Interviewer: How does a nanobody grip a largely helical surface where greasy side chains, which favor burial, lie among charged ones, which need water or a partner?

Designer: That is the problem posed by this site on a type II toxin-antitoxin system RelE/ParE family toxin from an unclassified Aureispira. Nothing here is measured: the structures and all effects on binding are a model's predictions.

Interviewer: The target sequence, possibly one domain of the protein, is MAKVTVKYSTRALNDLEEIEEYYNQYPSSKQMGQIFQQVEGLKVQPLRGRPIPELKDDKNIRHVNAGNYRVIYHVIAEYLLMILRVFHVRRQLNPNDDLDFNN

The starting nanobody is QVQLVETGGGLVQAGGSLRLSCATSGFSLEYSRGGWYRQAPGKERELVASISLLDRTKYADSVKGRFTISRDNAKNTISLEMNSLKPDDTAVYYCNILDLLRGGRSNWGQGTQVTVSS

In silico complex, binder last:
Amino acid sequence: MAKVTVKYSTRALNDLEEIEEYYNQYPSSKQMGQIFQQVEGLKVQPLRGRPIPELKDDKNIRHVNAGNYRVIYHVIAEYLLMILRVFHVRRQLNPNDDLDFNN
Amino acid sequence: QVQLVETGGGLVQAGGSLRLSCATSGFSLEYSRGGWYRQAPGKERELVASISLLDRTKYADSVKGRFTISRDNAKNTISLEMNSLKPDDTAVYYCNILDLLRGGRSNWGQGTQVTVSS
């Protein structure tokens, strides 16, 4: 029905720029497309990701995997979510240092 | 199906200005990185300026301070404002788009000729 509005935090935009710059060296890579395809899916199904295990019982901080990356996002309201970070799956997430909920 | 049309070239005197425009169709620029390239006779095509998803820009050293790349996602256009033009800027200028969502680069078009006379 109605699509969810997706916003990106400043840190998420910087994460994406670094990832894009890396994969610019590998023109056959599908990694950037996988990330954006997952984000497009969240516009229809914002709760399809799972709550992140690094925050106990916060159902609104969620993630989806996209190839080698975790897309970490915050469901702020019924029709609004914020992409908080895009991390490599091997990176350990420290919520106190890595997440900024102030936009 | 992605279409690119470069416009704005022409003949100008050294020190003059031109504004190149690249109209795109067949996809949204929201998930794209754009670039302007040029090729002078007998030389390889070179990147002149690029603009990222964050509107971060990069420029070849030879054009820094004189050229400005910009984009308008609502109009699906990427522009190159060229000031203080020099004869060495004479080339055919092309725009090209990397579509990060679908993972493909646009085809090269005909380009637009810029000729700077002394």
């Amino acid at each position: 029905m109605a699509k969810v509005t997706v916003k990106y935090s400043t840190r998420a935009l910087n994460d994406l720029e670094e990832i894009e710059e890396y994969y610019n060296q590998y023109p056959s890579s599908k990694q950037m497309g996988q990330i954006f395809q997952q984000v497009e899916g969240l516009k229809v199904q914002p709760l399809r990701g799972r709550p992140i295990p690094e925050l106990k019982d916060d159902k609104n901080i969620r993630h989806v995997n996209a190839g080698n990356y975790r897309v970490i996002y915050h469901v702020i309201a019924e029709y609004l979510l914020m992409i908080l970070r895009v991390f490599h799956v091997r990176r350990q997430l420290n919520p106190n240092d890595d997440l900024d909920f102030n936009n | 199906q992605v279409q690119l049309v470069e416009t704005g070239g022409g003949l100008v005197q050294a020190g003059g200005s031109l504004r190149l425009s690249c109209a795109t169709s067949g996809f949204s620029l929201e998930y794209s990185r754009g670039g302007w390239y040029r090729q002078a006779p007998g030389k390889e095509r070179e990147l002149v300026a690029s603009i990222s998803l964050l509107d971060r820009t990069k420029y070849a050293d030879s054009v820094k301070g004189r050229f400005t790349i910009s984009r308008d996602n609502a109009k699906n256009t990427i522009s190159l404002e060229m000031n203080s033009l020099k004869p060495d800027d004479t080339a055919v200028y092309y725009c090209n788009i990397l579509d990060l969502l679908r993972g493909g680069r646009s085809n090269w078009g005909q380009g637009t000729q810029v000729t700077v006379s002394s």

Numbering runs sequentially along each chain, with no antibody scheme. Each step is compared with the reference, the best design so far. What does Y31F do in the binder's CDR1 loop?

Designer: It scores below the reference. Chemically, it removes a hydroxyl and keeps the ring. Neither this variant nor the starting design has a reliably modelled pose, so I cannot point to a lost contact.

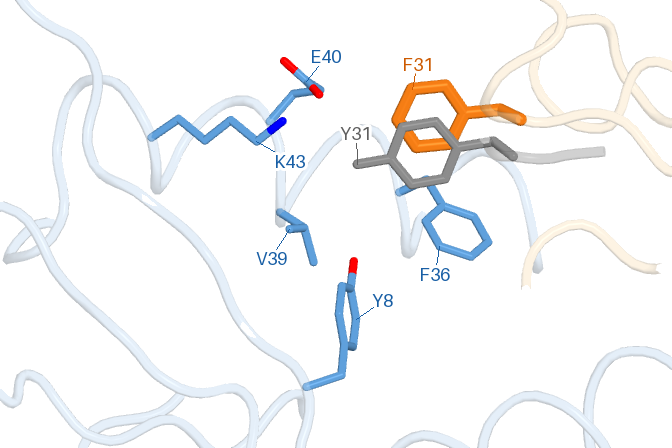
Y31F near target Tyr8, Phe36, Val39, Glu40 and Lys43, with the old side chain gray, the new one orange and target residues blue. Dashes in these pictures mark polar contacts in a single prediction; the discussion ignores those that don't recur across predictions.

Interviewer: And R56L, in CDR2?

Designer: That is predicted to impair binding. Leucine gives up arginine's charge and hydrogen-bond donors, but the placement on the target is too uncertain to say which matters.

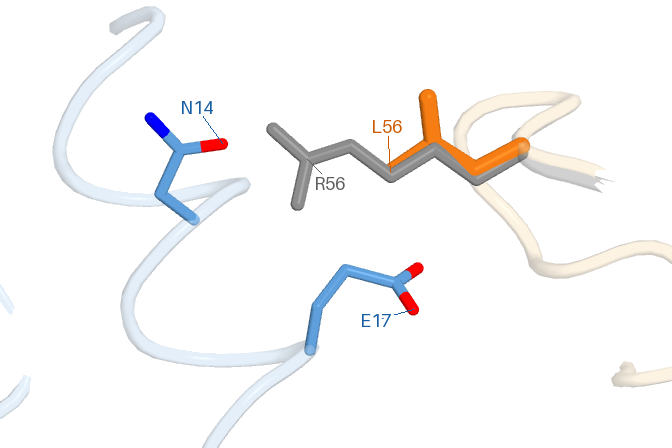
R56L with target Asn14 and Glu17.

Interviewer: What about G103S, in CDR3?

Designer: Predicted binding is unchanged. The loop seems to tolerate a small polar side chain, though the pose remains unsettled.

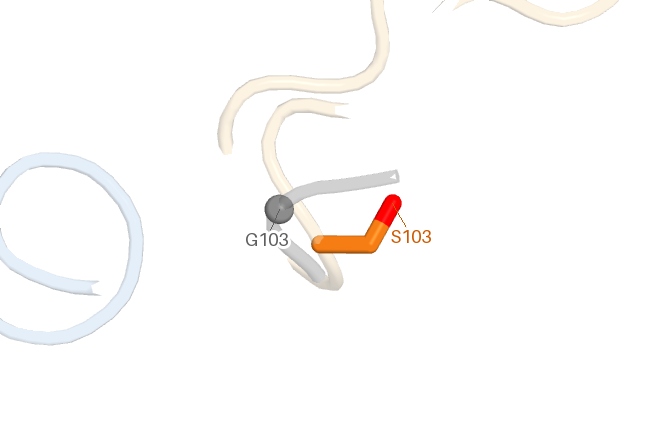
G103S, with no target residue close enough to draw.

Interviewer: R33K exchanges one positive residue for another in CDR1. How does it fare?

Designer: It scores about level with the reference. Lysine may be an adequate stand-in because it keeps the charge, but there are no dependable contacts to check. Arg33 stays.

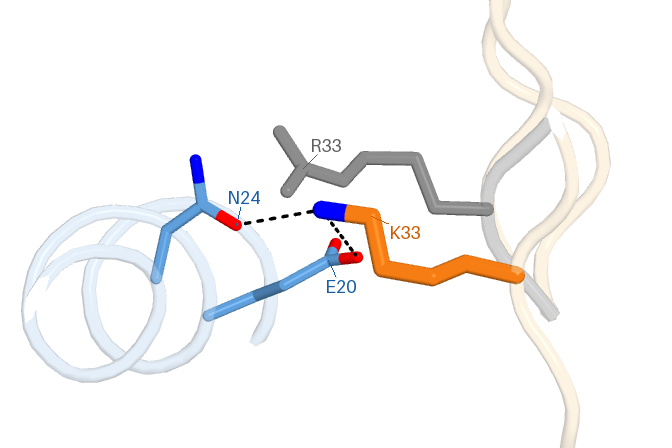
R33K with target Glu20 and Asn24.

Interviewer: What happens with Y31R?

Designer: The calculation disfavors it, again without a trustworthy pose. Since both phenylalanine and a flexible cation fall short, I infer that tyrosine's combination of ring and hydroxyl may matter.

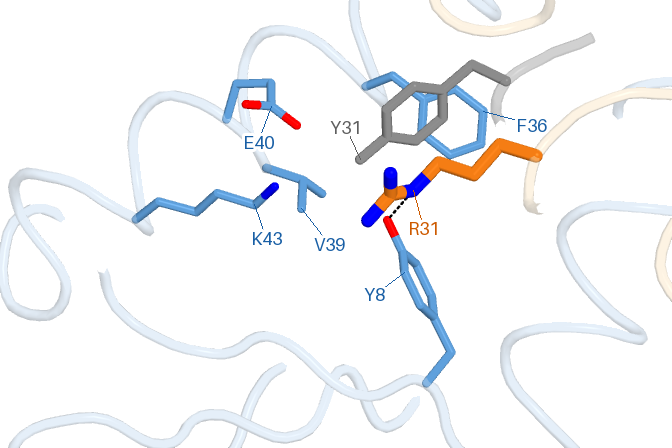
Y31R with target Tyr8, Phe36, Val39, Glu40 and Lys43.

Interviewer: And removing a charge from CDR3 with R105N?

Designer: Predicted binding is essentially unchanged. The binder still has no clear placement, and nothing suggests that it depends on this charge. The starting design remains the reference.

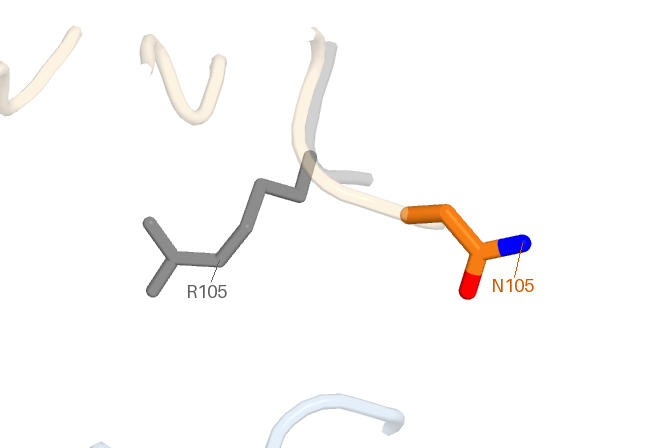
R105N, with the old binder laid onto the new pose and no target residue close enough to draw.

Interviewer: What does L98K do, also in CDR3?

Designer: It is predicted to improve binding. With leucine the pose is unresolved, whereas with lysine a defined interface appears. Binder Lys98 forms a salt bridge with target Glu20 and a hydrogen bond to target Asn24. Leucine can offer neither, so the likely lesson is that this polar stretch of helix suits a positive hydrogen-bond donor. The Lys98 design becomes the reference.

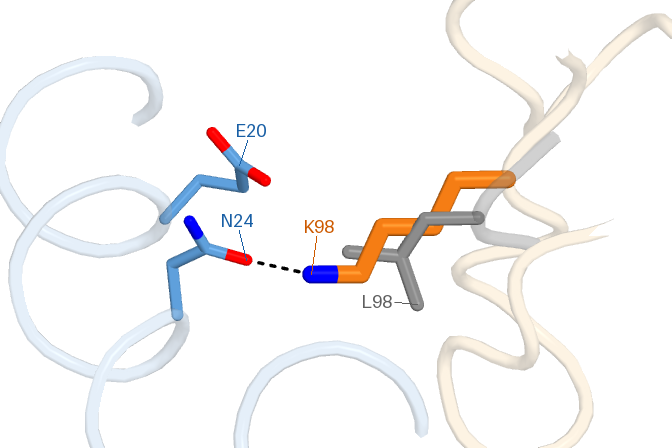
L98K with target Glu20 and Asn24.

Interviewer: What about another lysine nearby, L100K?

Designer: The calculation neither favors nor disfavors it. Binder Leu100 lies against target Glu20, Met32 and Phe36, with a backbone-to-backbone hydrogen bond to Gly33. Lysine keeps all of that except Met32 and adds a salt bridge to Glu20, while binder Arg33 stops packing against that glutamate. The gain and losses may cancel, especially as Glu20 already has a positive partner in the reference. Leu100 is kept.

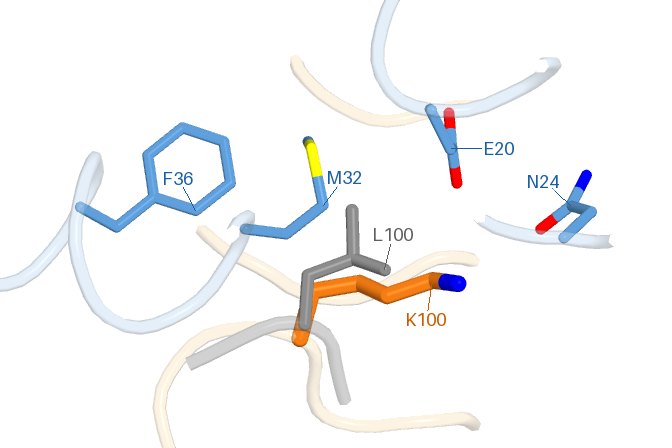
L100K with target Glu20, Asn24, Met32 and Phe36.

Interviewer: How does R56Y fare?

Designer: Predicted binding is reduced. In the reference, binder Arg56 hydrogen-bonds to target Asn14 and forms a salt bridge with Glu17. With tyrosine, the model can no longer place the binder with confidence. Neither tyrosine nor the earlier leucine carries a charge to pair with Glu17, which could explain both results.

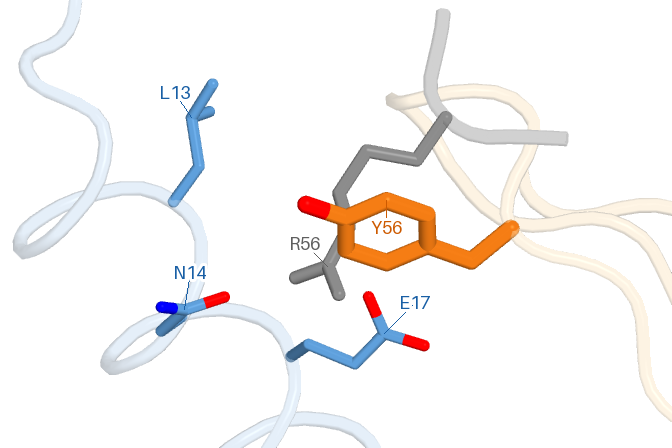
R56Y with target Leu13, Asn14 and Glu17.

Interviewer: And L101Y, in CDR3?

Designer: It scores above the reference and is carried forward. Both leucine and tyrosine rest against target Phe36, and binder Leu100 actually loses its backbone hydrogen bond to target Gly33, so the contacts alone do not explain the gain. A broad aromatic ring may simply fit the phenylalanine better than a branched chain does.

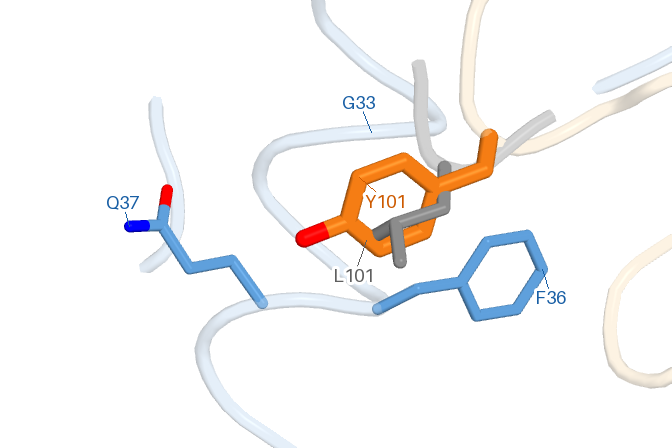
L101Y with target Gly33, Phe36 and Gln37.

Interviewer: G104L adds bulk to the same loop. What follows?

Designer: Predicted binding is about the same. Binder Gly104 only grazes target Pro27, while leucine reaches Tyr23, Pro27 and Met32, and the backbone bond from binder Leu100 to target Gly33 returns. Extra contact does not guarantee a better design. Perhaps losing glycine's backbone freedom offsets it. The substitution is not kept.

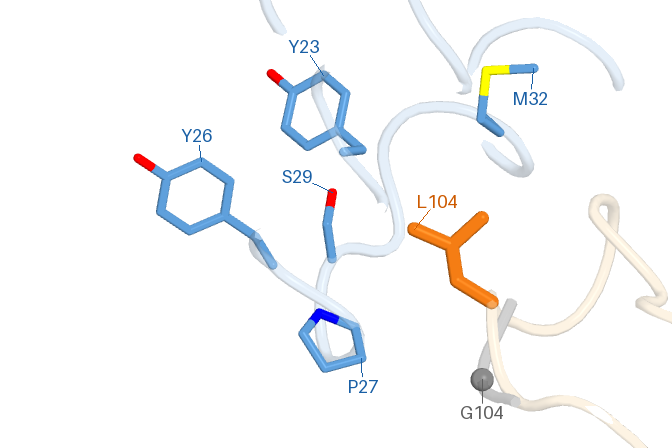
G104L with target Tyr23, Tyr26, Pro27, Ser29 and Met32.

Interviewer: What about L54Y, in CDR2?

Designer: The calculation favors it, and it joins Lys98 and Tyr101 in the reference. Binder Leu54 touches target Tyr8 and Leu13, whereas tyrosine touches Leu13 and Leu16. Meanwhile binder Leu100 slips away from target Phe36. With contacts traded like this, the cause is uncertain, but a larger ring plausibly covers this hydrophobic patch more fully.

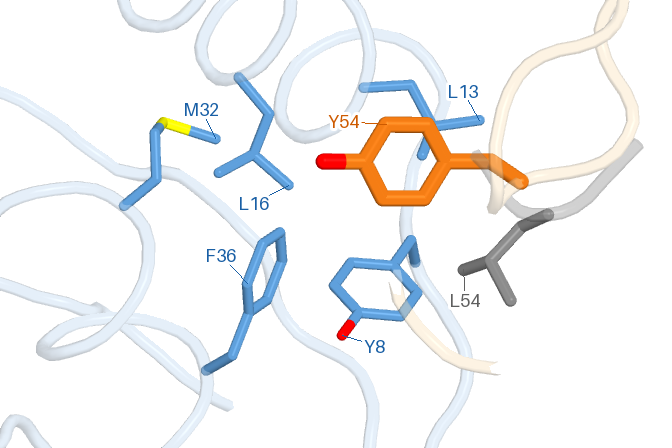
L54Y with target Tyr8, Leu13, Leu16, Met32 and Phe36.

Interviewer: And G104A?

Designer: It scores on a par with the reference. Binder Gly104 now makes a backbone hydrogen bond with target Pro27. Alanine preserves it and adds packing against that proline, while binder Leu100 picks up target Met32. Neither a small nor a large hydrophobic side chain brings a predicted benefit here, so glycine stays.

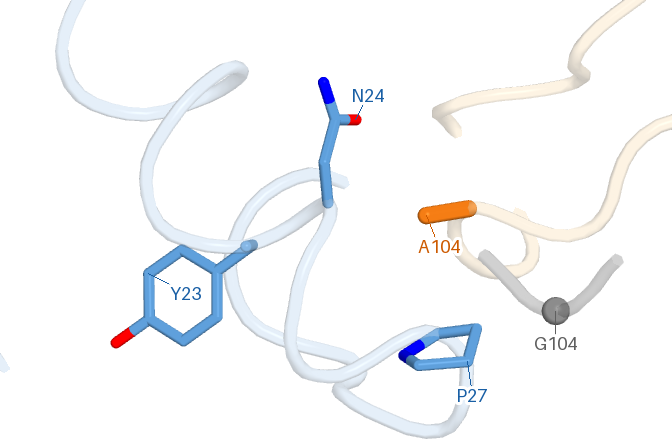
G104A, with the old binder laid onto the new pose, beside target Tyr23, Asn24 and Pro27.

Interviewer: What does Y31I do?

Designer: It scores far below the reference. Binder Tyr31 packs against target Phe36 and Glu40 and hydrogen-bonds to Glu40. With isoleucine, no reliable pose remains. Tyrosine appears to serve two neighbors at once, offering a ring to the hydrophobic one and a hydroxyl to the acidic one. Isoleucine has neither feature, phenylalanine lacks the hydroxyl and arginine lacks the ring, which fits all three results.

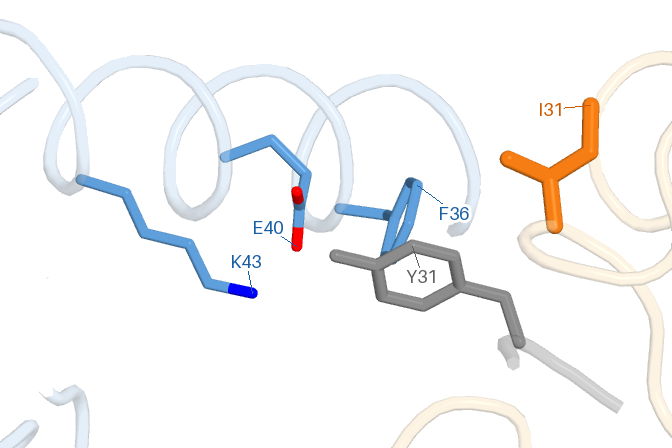
Y31I with target Phe36, Glu40 and Lys43.

Interviewer: How about Y101N?

Designer: That is predicted to impair binding. Binder Tyr101 spans target Phe36 and Gln37 in this reference, while the shorter asparagine reaches only Phe36. Binder Leu100 regains contact with Phe36, evidently without making up the difference. As tyrosine also outscores leucine, I infer that a large aromatic surface suits this position.

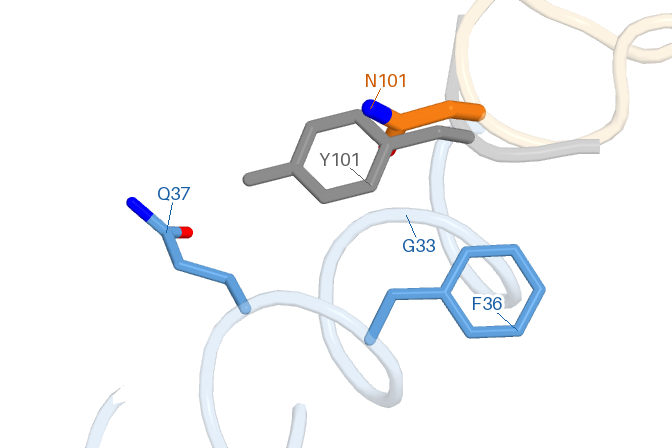
Y101N with target Gly33, Phe36 and Gln37.

Interviewer: And L100P?

Designer: Predicted binding is improved, and proline is kept. In the reference, binder Leu100 lies against the charged target Glu20. Proline instead sits on Met32 and Phe36, more natural partners for a nonpolar ring. CDR2 shifts too: binder Leu53 gains target Tyr8 and Leu13, and binder Tyr54 gains Lys7 while losing Leu16. Lysine also reaches Phe36 without a predicted gain, so proline's restriction of the backbone may contribute by helping to seat the loops.

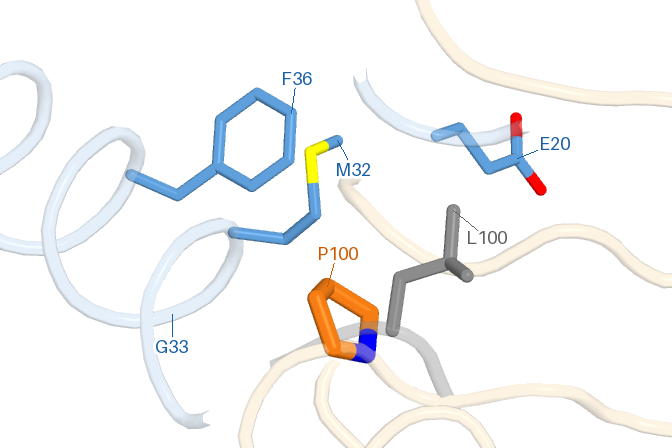
L100P with target Glu20, Met32, Gly33 and Phe36.

Interviewer: Which design comes out best overall?

Designer: The one carrying L54Y+L98K+L100P+L101Y. It scores far above the start, although its predicted interface is only moderately confident. Its sequence is QVQLVETGGGLVQAGGSLRLSCATSGFSLEYSRGGWYRQAPGKERELVASISLYDRTKYADSVKGRFTISRDNAKNTISLEMNSLKPDDTAVYYCNIKDPYRGGRSNWGQGTQVTVSS

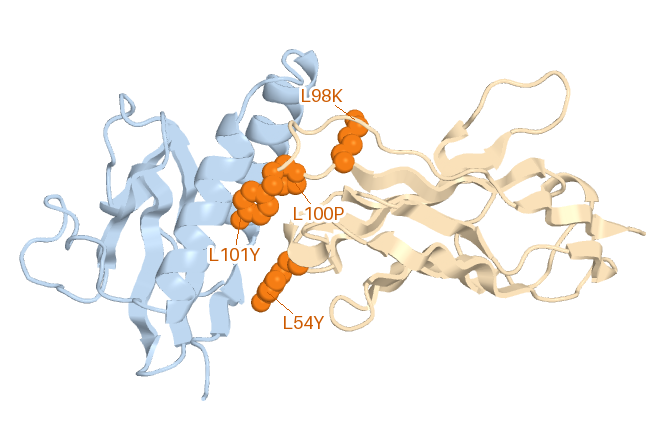
The whole final complex, with the target pale blue, the binder pale orange and side chains that differ from the start as orange spheres.

Interviewer: What does this target want from a binder?

Designer: The predictions favor covering its hydrophobic surface with rings and nonpolar side chains. Target Phe36 is the hub, met by binder Tyr31, Leu53, Pro100 and Tyr101. Binder Leu53 and Tyr54 cover target Tyr8 and Leu13. Tyrosine suits places where packing and hydrogen bonding are both available: binder Tyr31 bonds to target Glu40, and Tyr101 to the backbone of Phe36 and Gln37.

They also favor positive partners for the acidic residues. Binder Arg56 pairs with target Glu17 and bonds to Asn14, while binder Arg33 pairs with target Glu20. Lysine is favored over leucine at binder position 98, though its early contacts do not persist in the final model. Binder Glu30 bridges to target Lys43 but sits near the like-charged Glu40, a compromise that no step tests.

The calculation argues against replacing binder Tyr31, making position 56 uncharged or shrinking Tyr101. It gives no reward for lysine at 100, bulk at 104 or the changes tried at 103 and 105. What it appears to favor is aromatic packing at the center, a constrained residue at 100 and matched charges alongside.